Client: The target is a bacterial thioredoxin-dependent peroxiredoxin.

Target sequence: MLNIGDTAPDFELLTDTGEPLKLSDLRGRRVILFFYPRADTPGCTKQACGFRDRFPRIETANAAVIGLSPDAPKDLAKWKAKESLPYTLVSDPDHQVAEAYGAWGEKQSYGKTYTGILRGHAVIGPDGTLEDLRTRISPDESVELAVAFLEGK

Starting minibinder: GNEPTPTESAEELLKKINAMMEKYPDRPELMKAAQAAKDLAEDMIKNGATKAQEVELLDMVDDVYALAQQ

This is the structural model for those sequences.
Amino acid sequence: MLNIGDTAPDFELLTDTGEPLKLSDLRGRRVILFFYPRADTPGCTKQACGFRDRFPRIETANAAVIGLSPDAPKDLAKWKAKESLPYTLVSDPDHQVAEAYGAWGEKQSYGKTYTGILRGHAVIGPDGTLEDLRTRISPDESVELAVAFLEGK
Amino acid sequence: GNEPTPTESAEELLKKINAMMEKYPDRPELMKAAQAAKDLAEDMIKNGATKAQEVELLDMVDDVYALAQQ
């Protein structure tokens, strides 16, 4: 089980540009890693645009934003351009990274159970330590809690 | 956006659901998911919404859009 204070699970995933990104290469900066089920859907777009709209504040705090979902890099690139997202999106097509963060699990849909990405975010400190982890929350909650946490540092 | 943090209401999400059903009437899996989302949205409009229902409805709408991408 992943706990606050643990070393955040590292990963190397393809970005929206098709280039690899390794989380541990971002040491020295705090990272907001947010989880969303599928690019170019209304709830996921609300979350991504919420981080976009607050991006100047996030940059002032010397933090990075990374969005993570199972989508292929080309679909991430299309969505990023459509919504003018100023930060990196990474492709987790087999959900292994989401699962390592506890962001993969059972969801309810009007009495039905299925498995998928649990919307939320992690905040990873400059030393790679997991500082905050929220799952099963709304887009607005994710954006508000992540930015408030960041600014409380 | 217009206001700093507009939350899409059940009414606004219902419009999206109906548009998806009109666009993809020959997709059984999508239509089934859309109908379930529509039923929840209509219940929320009629009877009031809990926070849990708001989260669930948005996830269901996202699922409908995801199915349309396939």

Consultant: All structures and binding effects here are computed predictions, and none has been tested experimentally.

Client: How does a candidate with binder mutations T7V and Q69M fare?

Consultant: Predicted binding is weaker than for the starting design. Gln69, on helix 3, hydrogen-bonds to the backbone of target Ala39 and Asp40. Methionine rests against target Arg38 and Asp40 but cannot replace those bonds, and the binder shifts. That probably explains the loss, although position 7, away from the interface on helix 1, changes too.

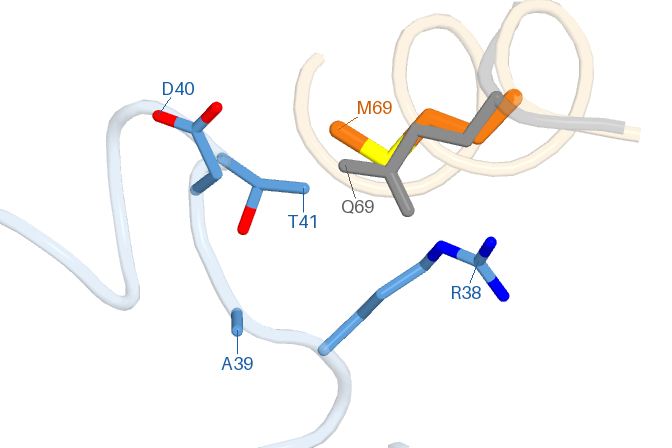
Q69M is shown near target Arg38, Ala39 and Asp40, with the old side chain gray, the new one orange and target residues blue. The close-ups each come from a single predicted structure, whose polar contacts are dashed; the text goes by what most predictions agree on, which may be fewer bonds.

Client: What about D62T on helix 3?

Consultant: It comes out far behind in the prediction. Binder Asp62 accepts hydrogen bonds from the backbone of target Gly43 and Cys44 and forms a salt bridge with target Arg119. With threonine, no reliable binding arrangement emerges, suggesting that this site needs the charged carboxylate.

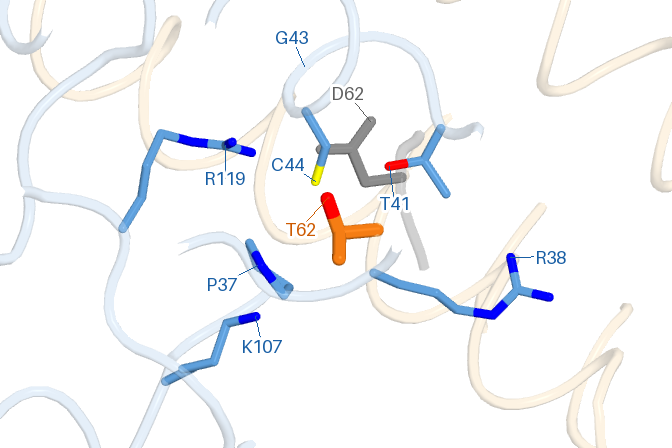
D62T is shown with target Thr41, Gly43, Cys44 and Arg119.

Client: And S9P with E11R, on helix 1?

Consultant: Predicted binding is stronger, so this becomes the working design. Neither position keeps a contact with the target before or after. The contacts therefore do not explain the gain, and neither mutation can be credited alone.

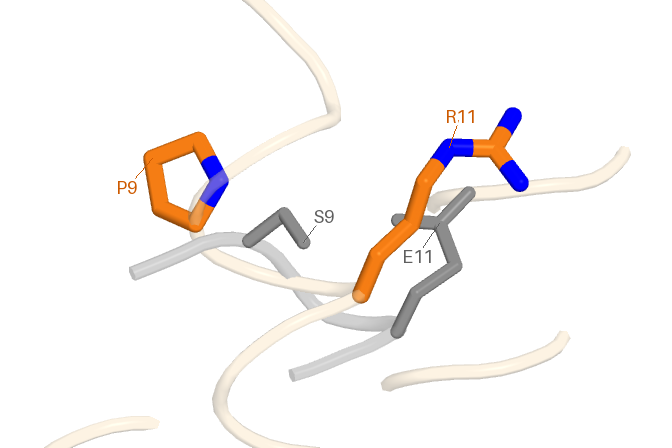
S9P and E11R are shown with no target residue nearby.

Client: What does adding A52R and E56I on helix 3 do?

Consultant: That candidate is far inferior by the score and cannot be placed on the target with confidence. Binder Ala52 has no lasting contact, whereas Glu56 hydrogen-bonds to the backbone of target Tyr110. An isoleucine side chain cannot make that bond, which may be the cost.

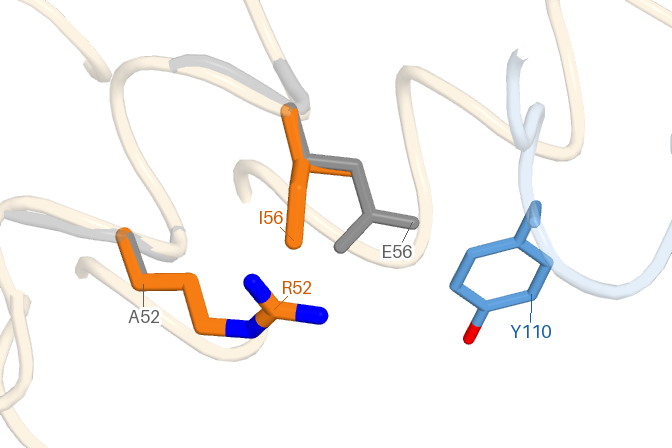
E56I and A52R are overlaid on the earlier pose, with target Tyr110.

Client: How about D59N, further along that helix?

Consultant: Predicted binding is much weaker. The salt bridge from binder Asp59 to target Arg119 becomes a hydrogen bond, and binder Glu56 loses its bond to target Tyr110. Asparagine is almost the same size as aspartate, so the missing charge is the likely cause.

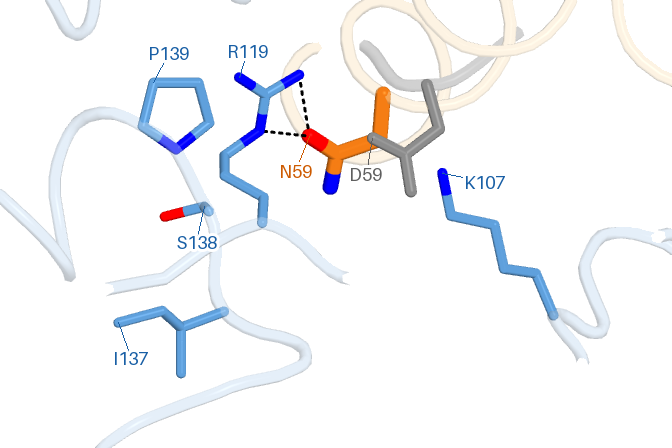
D59N is shown with target Lys107, Arg119 and Ser138.

Client: What if A52R is made alone?

Consultant: It comes out about level in the prediction and is not kept. Arginine, like alanine, finds no steady partner on the target. This points to E56I, alone or in combination, as the trouble in the earlier pair.

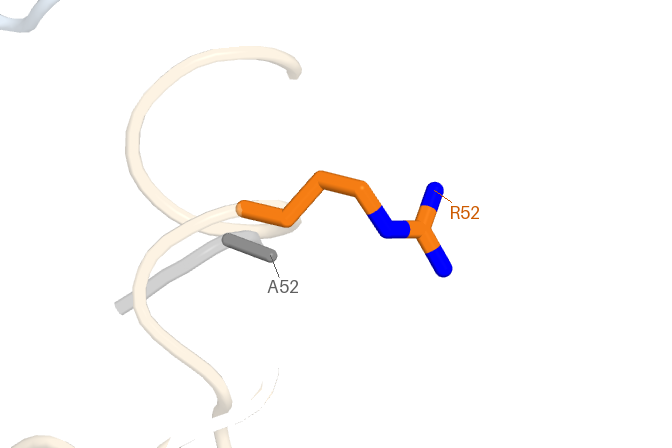
A52R is shown with no target residue in range.

Client: What happens with D63V and Y65M, both on helix 3?

Consultant: The candidate falls far behind in the prediction. Binder Asp63 hydrogen-bonds to target Tyr114, which valine can only lean against. Met65 keeps the tyrosine's contacts with target Thr41 and Pro42. The binder shifts, gaining some contacts but losing Asp59's bridge to target Arg119. Lost polar bonds may be responsible, though the two mutations are not separated.

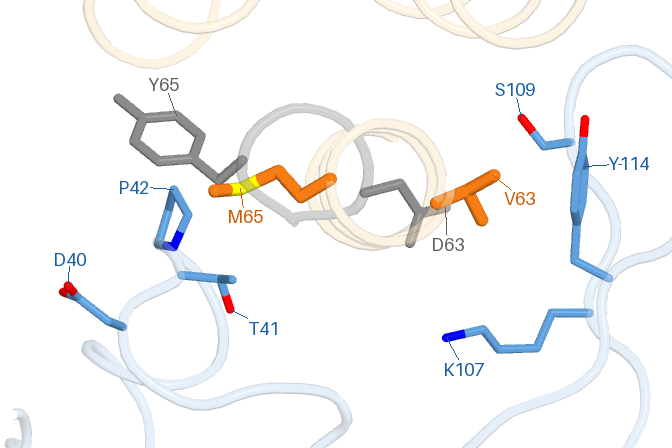
Y65M and D63V are shown with target Thr41, Pro42 and Tyr114.

Client: And Q69D, near the binder's end?

Consultant: By the score, it is far inferior. In the working design, Gln69 hydrogen-bonds to target Arg38 and the backbone of Ala39 and Asp40. Aspartate gains a salt bridge to that arginine but gives up the backbone bonds. Glutamine's reach and ability to donate hydrogen bonds seem to matter more than charge.

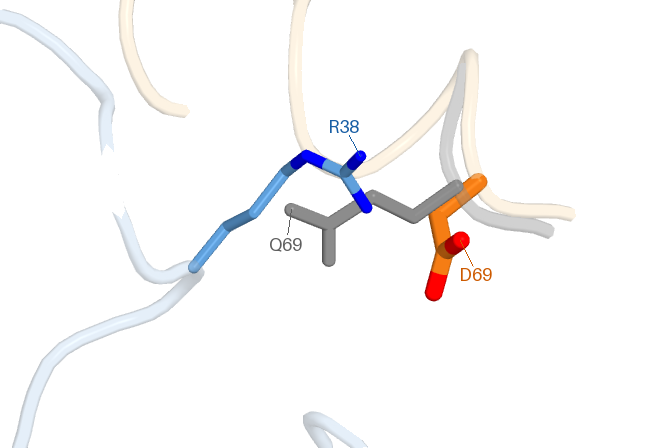
Q69D is shown by target Arg38, with the old binder overlaid on the new pose.

Client: How do K16V and Y65L do together?

Consultant: They weaken predicted binding. Binder Lys16, on helix 1, and Tyr65 both touch target Pro42, and neither replacement does. Leu65 still meets target Thr41, and its backbone bonds to target Arg38 in a shifted pose. Uncovering the proline ring plausibly costs nonpolar packing.

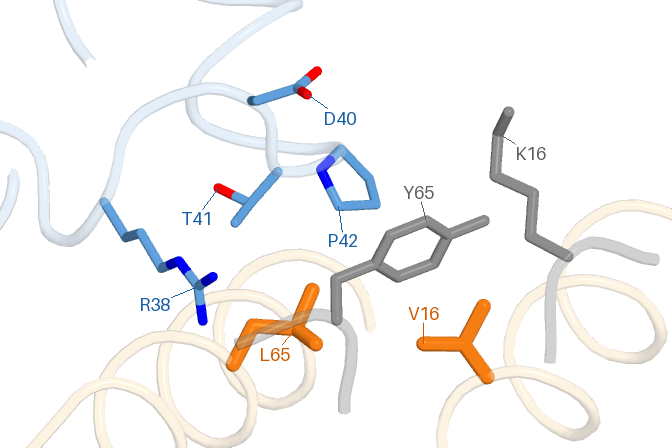
Y65L and K16V are shown with target Arg38, Thr41 and Pro42.

Client: What about K16F with D62W?

Consultant: Predicted binding is far weaker, and the binder sits differently altogether. Its position 16 moves from target Pro42 to Tyr110. Trp62 makes a backbone bond to target Ser109 in place of the aspartate's network with target Gly43, Cys44 and Arg119. A bulky neutral ring probably cannot occupy the carboxylate's site.

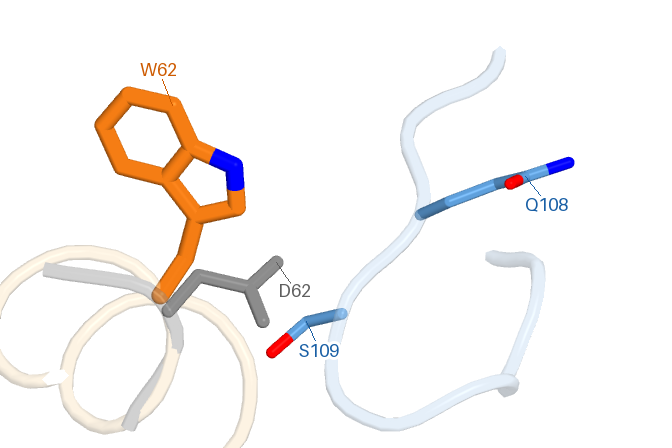
D62W is shown by target Gln108 and Ser109, with the old binder overlaid on the new pose.

Client: And L40F on helix 2 with A66Y on helix 3?

Consultant: This pair comes out behind in the prediction. The larger side chains keep the same target partners, Tyr110 for position 40 and Arg38 for position 66. Binder Gln69, however, loses its bonds to target Arg38 and Ala39, perhaps because the tyrosine crowds it.

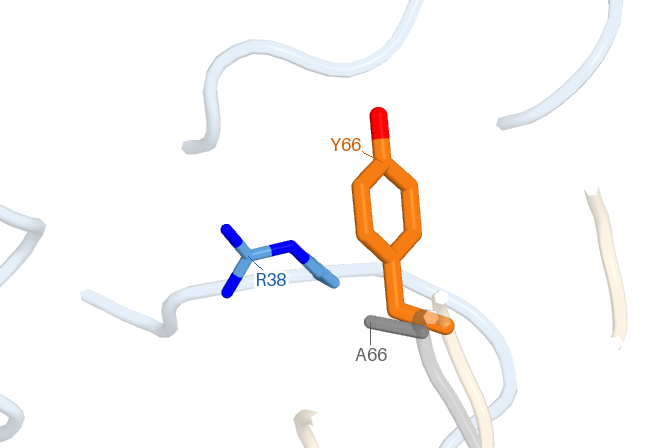
A66Y is shown beside target Arg38.

Client: What do L58W and Y65N on helix 3 give?

Consultant: Predicted binding is stronger, and both enter the working design. Binder Leu58 touches target Gly43 and Pro139, and tryptophan extends that coverage to Pro42 and Lys46. Asn65 keeps target Pro42 but loses Thr41. Elsewhere, binder Lys51 gains a salt bridge to target Glu141, and binder Glu54 a hydrogen bond to target Ser138. The broad indole ring plausibly suits the two prolines, but this pair cannot show which mutation helps.

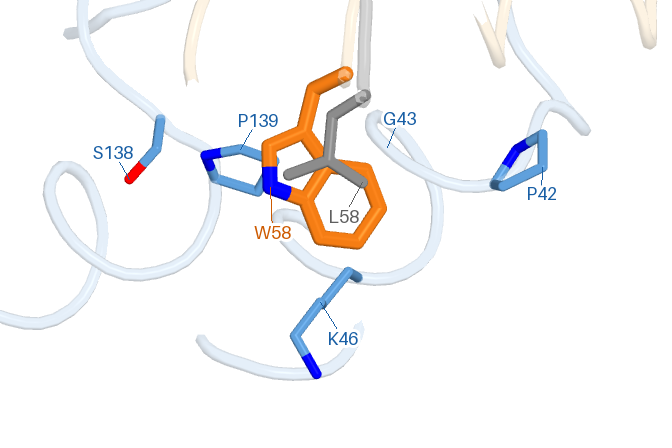
L58W is shown with target Pro42, Gly43, Lys46 and Pro139.

Client: How about E54L and A66E on the same helix?

Consultant: The candidate is inferior by the score. Leu54 still touches target Ser138 but lacks the glutamate's hydrogen bond. Glu66 keeps alanine's contact with target Arg38 and adds a salt bridge. That new charge pair apparently does not offset the costs of the combination.

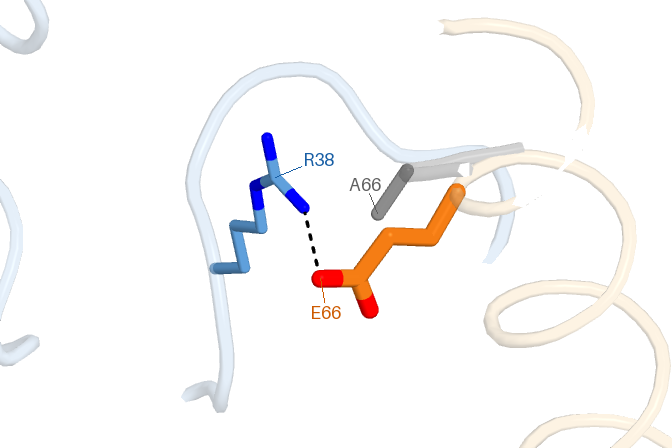
A66E is shown beside target Arg38.

Client: And E54L paired with D62Y?

Consultant: It lands far behind in the prediction, with no dependable placement on the target. Leucine cannot make Glu54's bond to target Ser138, and tyrosine cannot make Asp62's bridge to target Arg119. Every candidate so far that replaces Asp62 suffers badly, making D62Y the likelier cause.

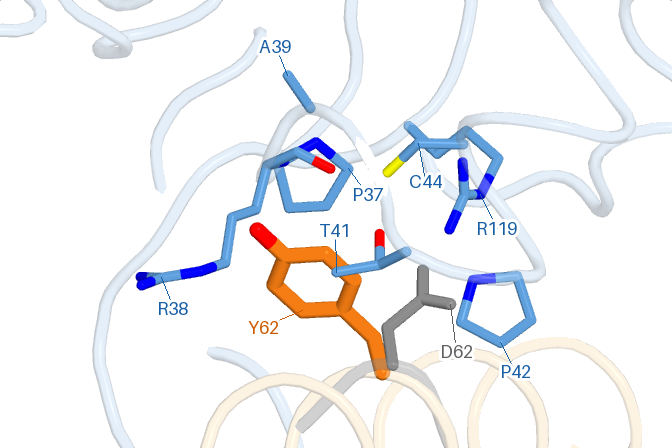
D62Y is overlaid on the earlier pose, near target Thr41, Cys44 and Arg119.

Client: What happens with D59Q and M60L, midway along helix 3?

Consultant: Predicted binding weakens. Binder Asp59 now forms salt bridges with target Lys107 and Arg119. Glutamine loses both, though it still touches the lysine and bonds to the backbone of target Gln108. Leu60 preserves methionine's contacts with target Ser109 and Tyr110, so suspicion again falls on the lost charge.

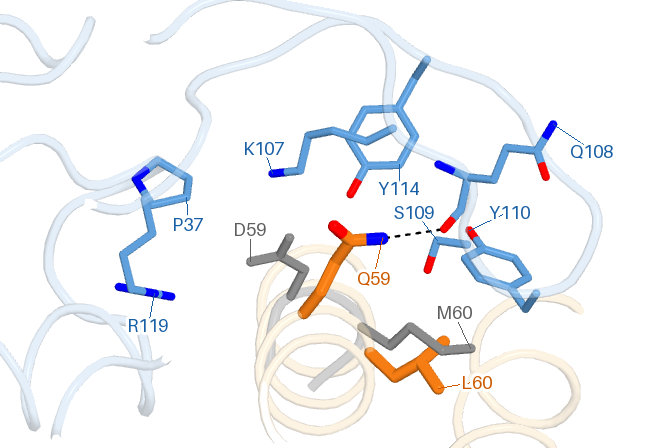
D59Q and M60L are shown with target Lys107, Gln108, Ser109, Tyr110 and Arg119.

Client: How does P28E on helix 2 fare with W58Y?

Consultant: By the score, it is inferior. Position 28 makes no stable target contact either way. Tyr58 hydrogen-bonds to target Lys46 and keeps much of tryptophan's packing, but no longer reaches target Pro42. Binder Asp59 also loses its bridge to target Arg119. The smaller ring may be an incomplete substitute.

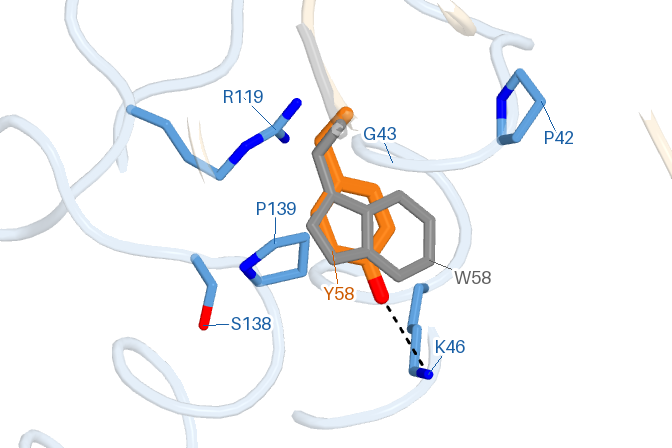
W58Y is shown with target Pro42, Lys46, Ser138 and Pro139.

Client: And K32D on helix 2 with W58N?

Consultant: Predicted binding is much weaker. Binder Lys32 lies near the similarly charged target Lys112, so aspartate might ease repulsion, but it only grazes that residue. Of tryptophan's target partners, Asn58 retains just Pro42. The binder shifts and loses its links to target Ser138 and Glu141, probably for lack of the large ring.

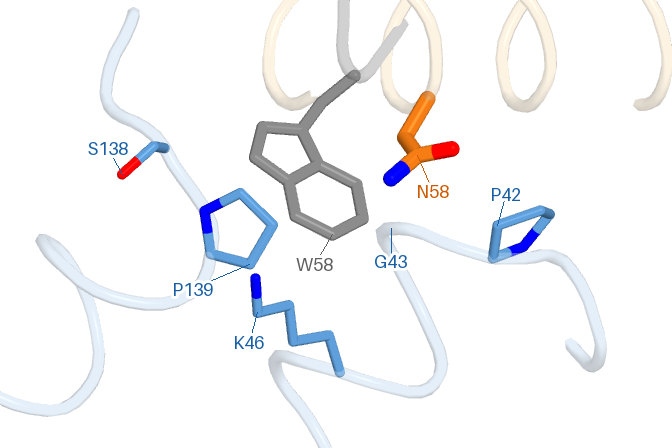
W58N is shown with target Pro42, Gly43, Lys46 and Pro139.

Client: What does W58L do by itself?

Consultant: It puts the candidate far behind in the prediction. Leucine holds on only to target Pro42, the pose moves, and binder Lys51 and Glu54 lose their bonds to target Glu141 and Ser138. This isolates tryptophan's value and suggests that Y65N was not the source of the earlier gain.

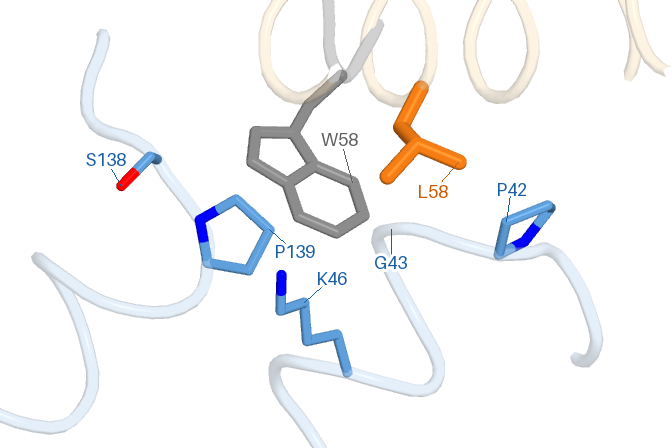
W58L is shown with target Pro42, Gly43, Lys46 and Pro139.

Client: And N65Y by itself?

Consultant: It comes out ahead in the prediction and is kept. Where Asn65 touches only target Pro42, tyrosine also covers Thr41. Binder Asp62 gains hydrogen bonds to target Thr41 and the Cys44 backbone, although binder Glu54 lets go of target Ser138. The ring may help seat the neighboring aspartate.

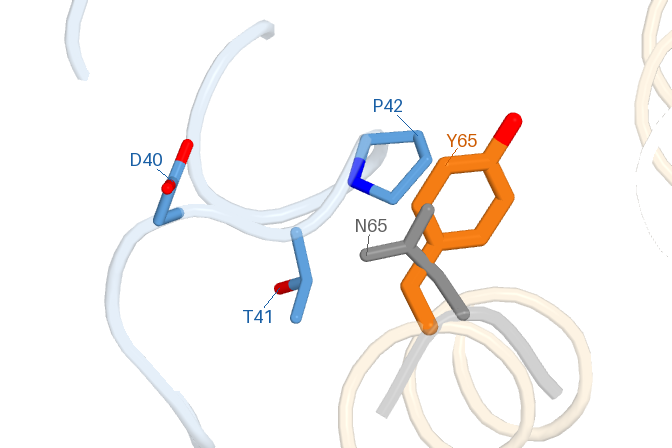
N65Y is shown with target Asp40, Thr41 and Pro42.

Client: Which design is best overall?

Consultant: That last candidate, which differs from the start by S9P, E11R and L58W. Its predicted binding is far stronger than the starting design's, and its interface is modelled with confidence.

Final sequence: GNEPTPTEPARELLKKINAMMEKYPDRPELMKAAQAAKDLAEDMIKNGATKAQEVELWDMVDDVYALAQQ

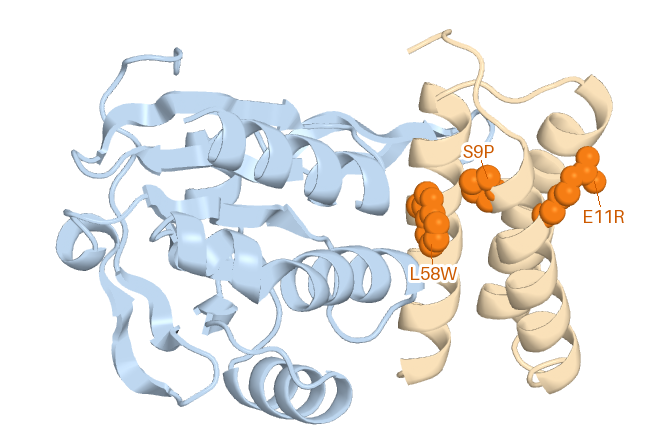
The final complex shows the target in pale blue, the binder in pale orange and the side chains that differ from the start as orange spheres.

Client: What does this target want from a binder?

Consultant: The predictions favor an interface carried by helix 3, with acidic residues at its center. Binder Asp62 meets the backbone of target Gly43 and Cys44 and pairs with Arg119, while binder Asp59 pairs with target Lys107 and Arg119. Large aromatic side chains are favored alongside them: Trp58 across target Pro42, Gly43, Lys46 and Pro139, and Tyr65 over target Thr41 and Pro42.

Around that core, the predictions favor hydrogen-bonding side chains: Gln69 for the target's Arg38 to Asp40 loop and, on less direct evidence, Glu56 and Asp63 for the target's Tyr110 backbone and Tyr114. Binder Pro9 and Arg11 are favored as a pair, for reasons the contacts do not reveal.

They argue against neutralizing either central aspartate, shrinking position 58, or trading hydrogen bonds for nonpolar contact. Even a new salt bridge to target Arg38 brings no predicted gain in candidates that give up existing hydrogen bonds.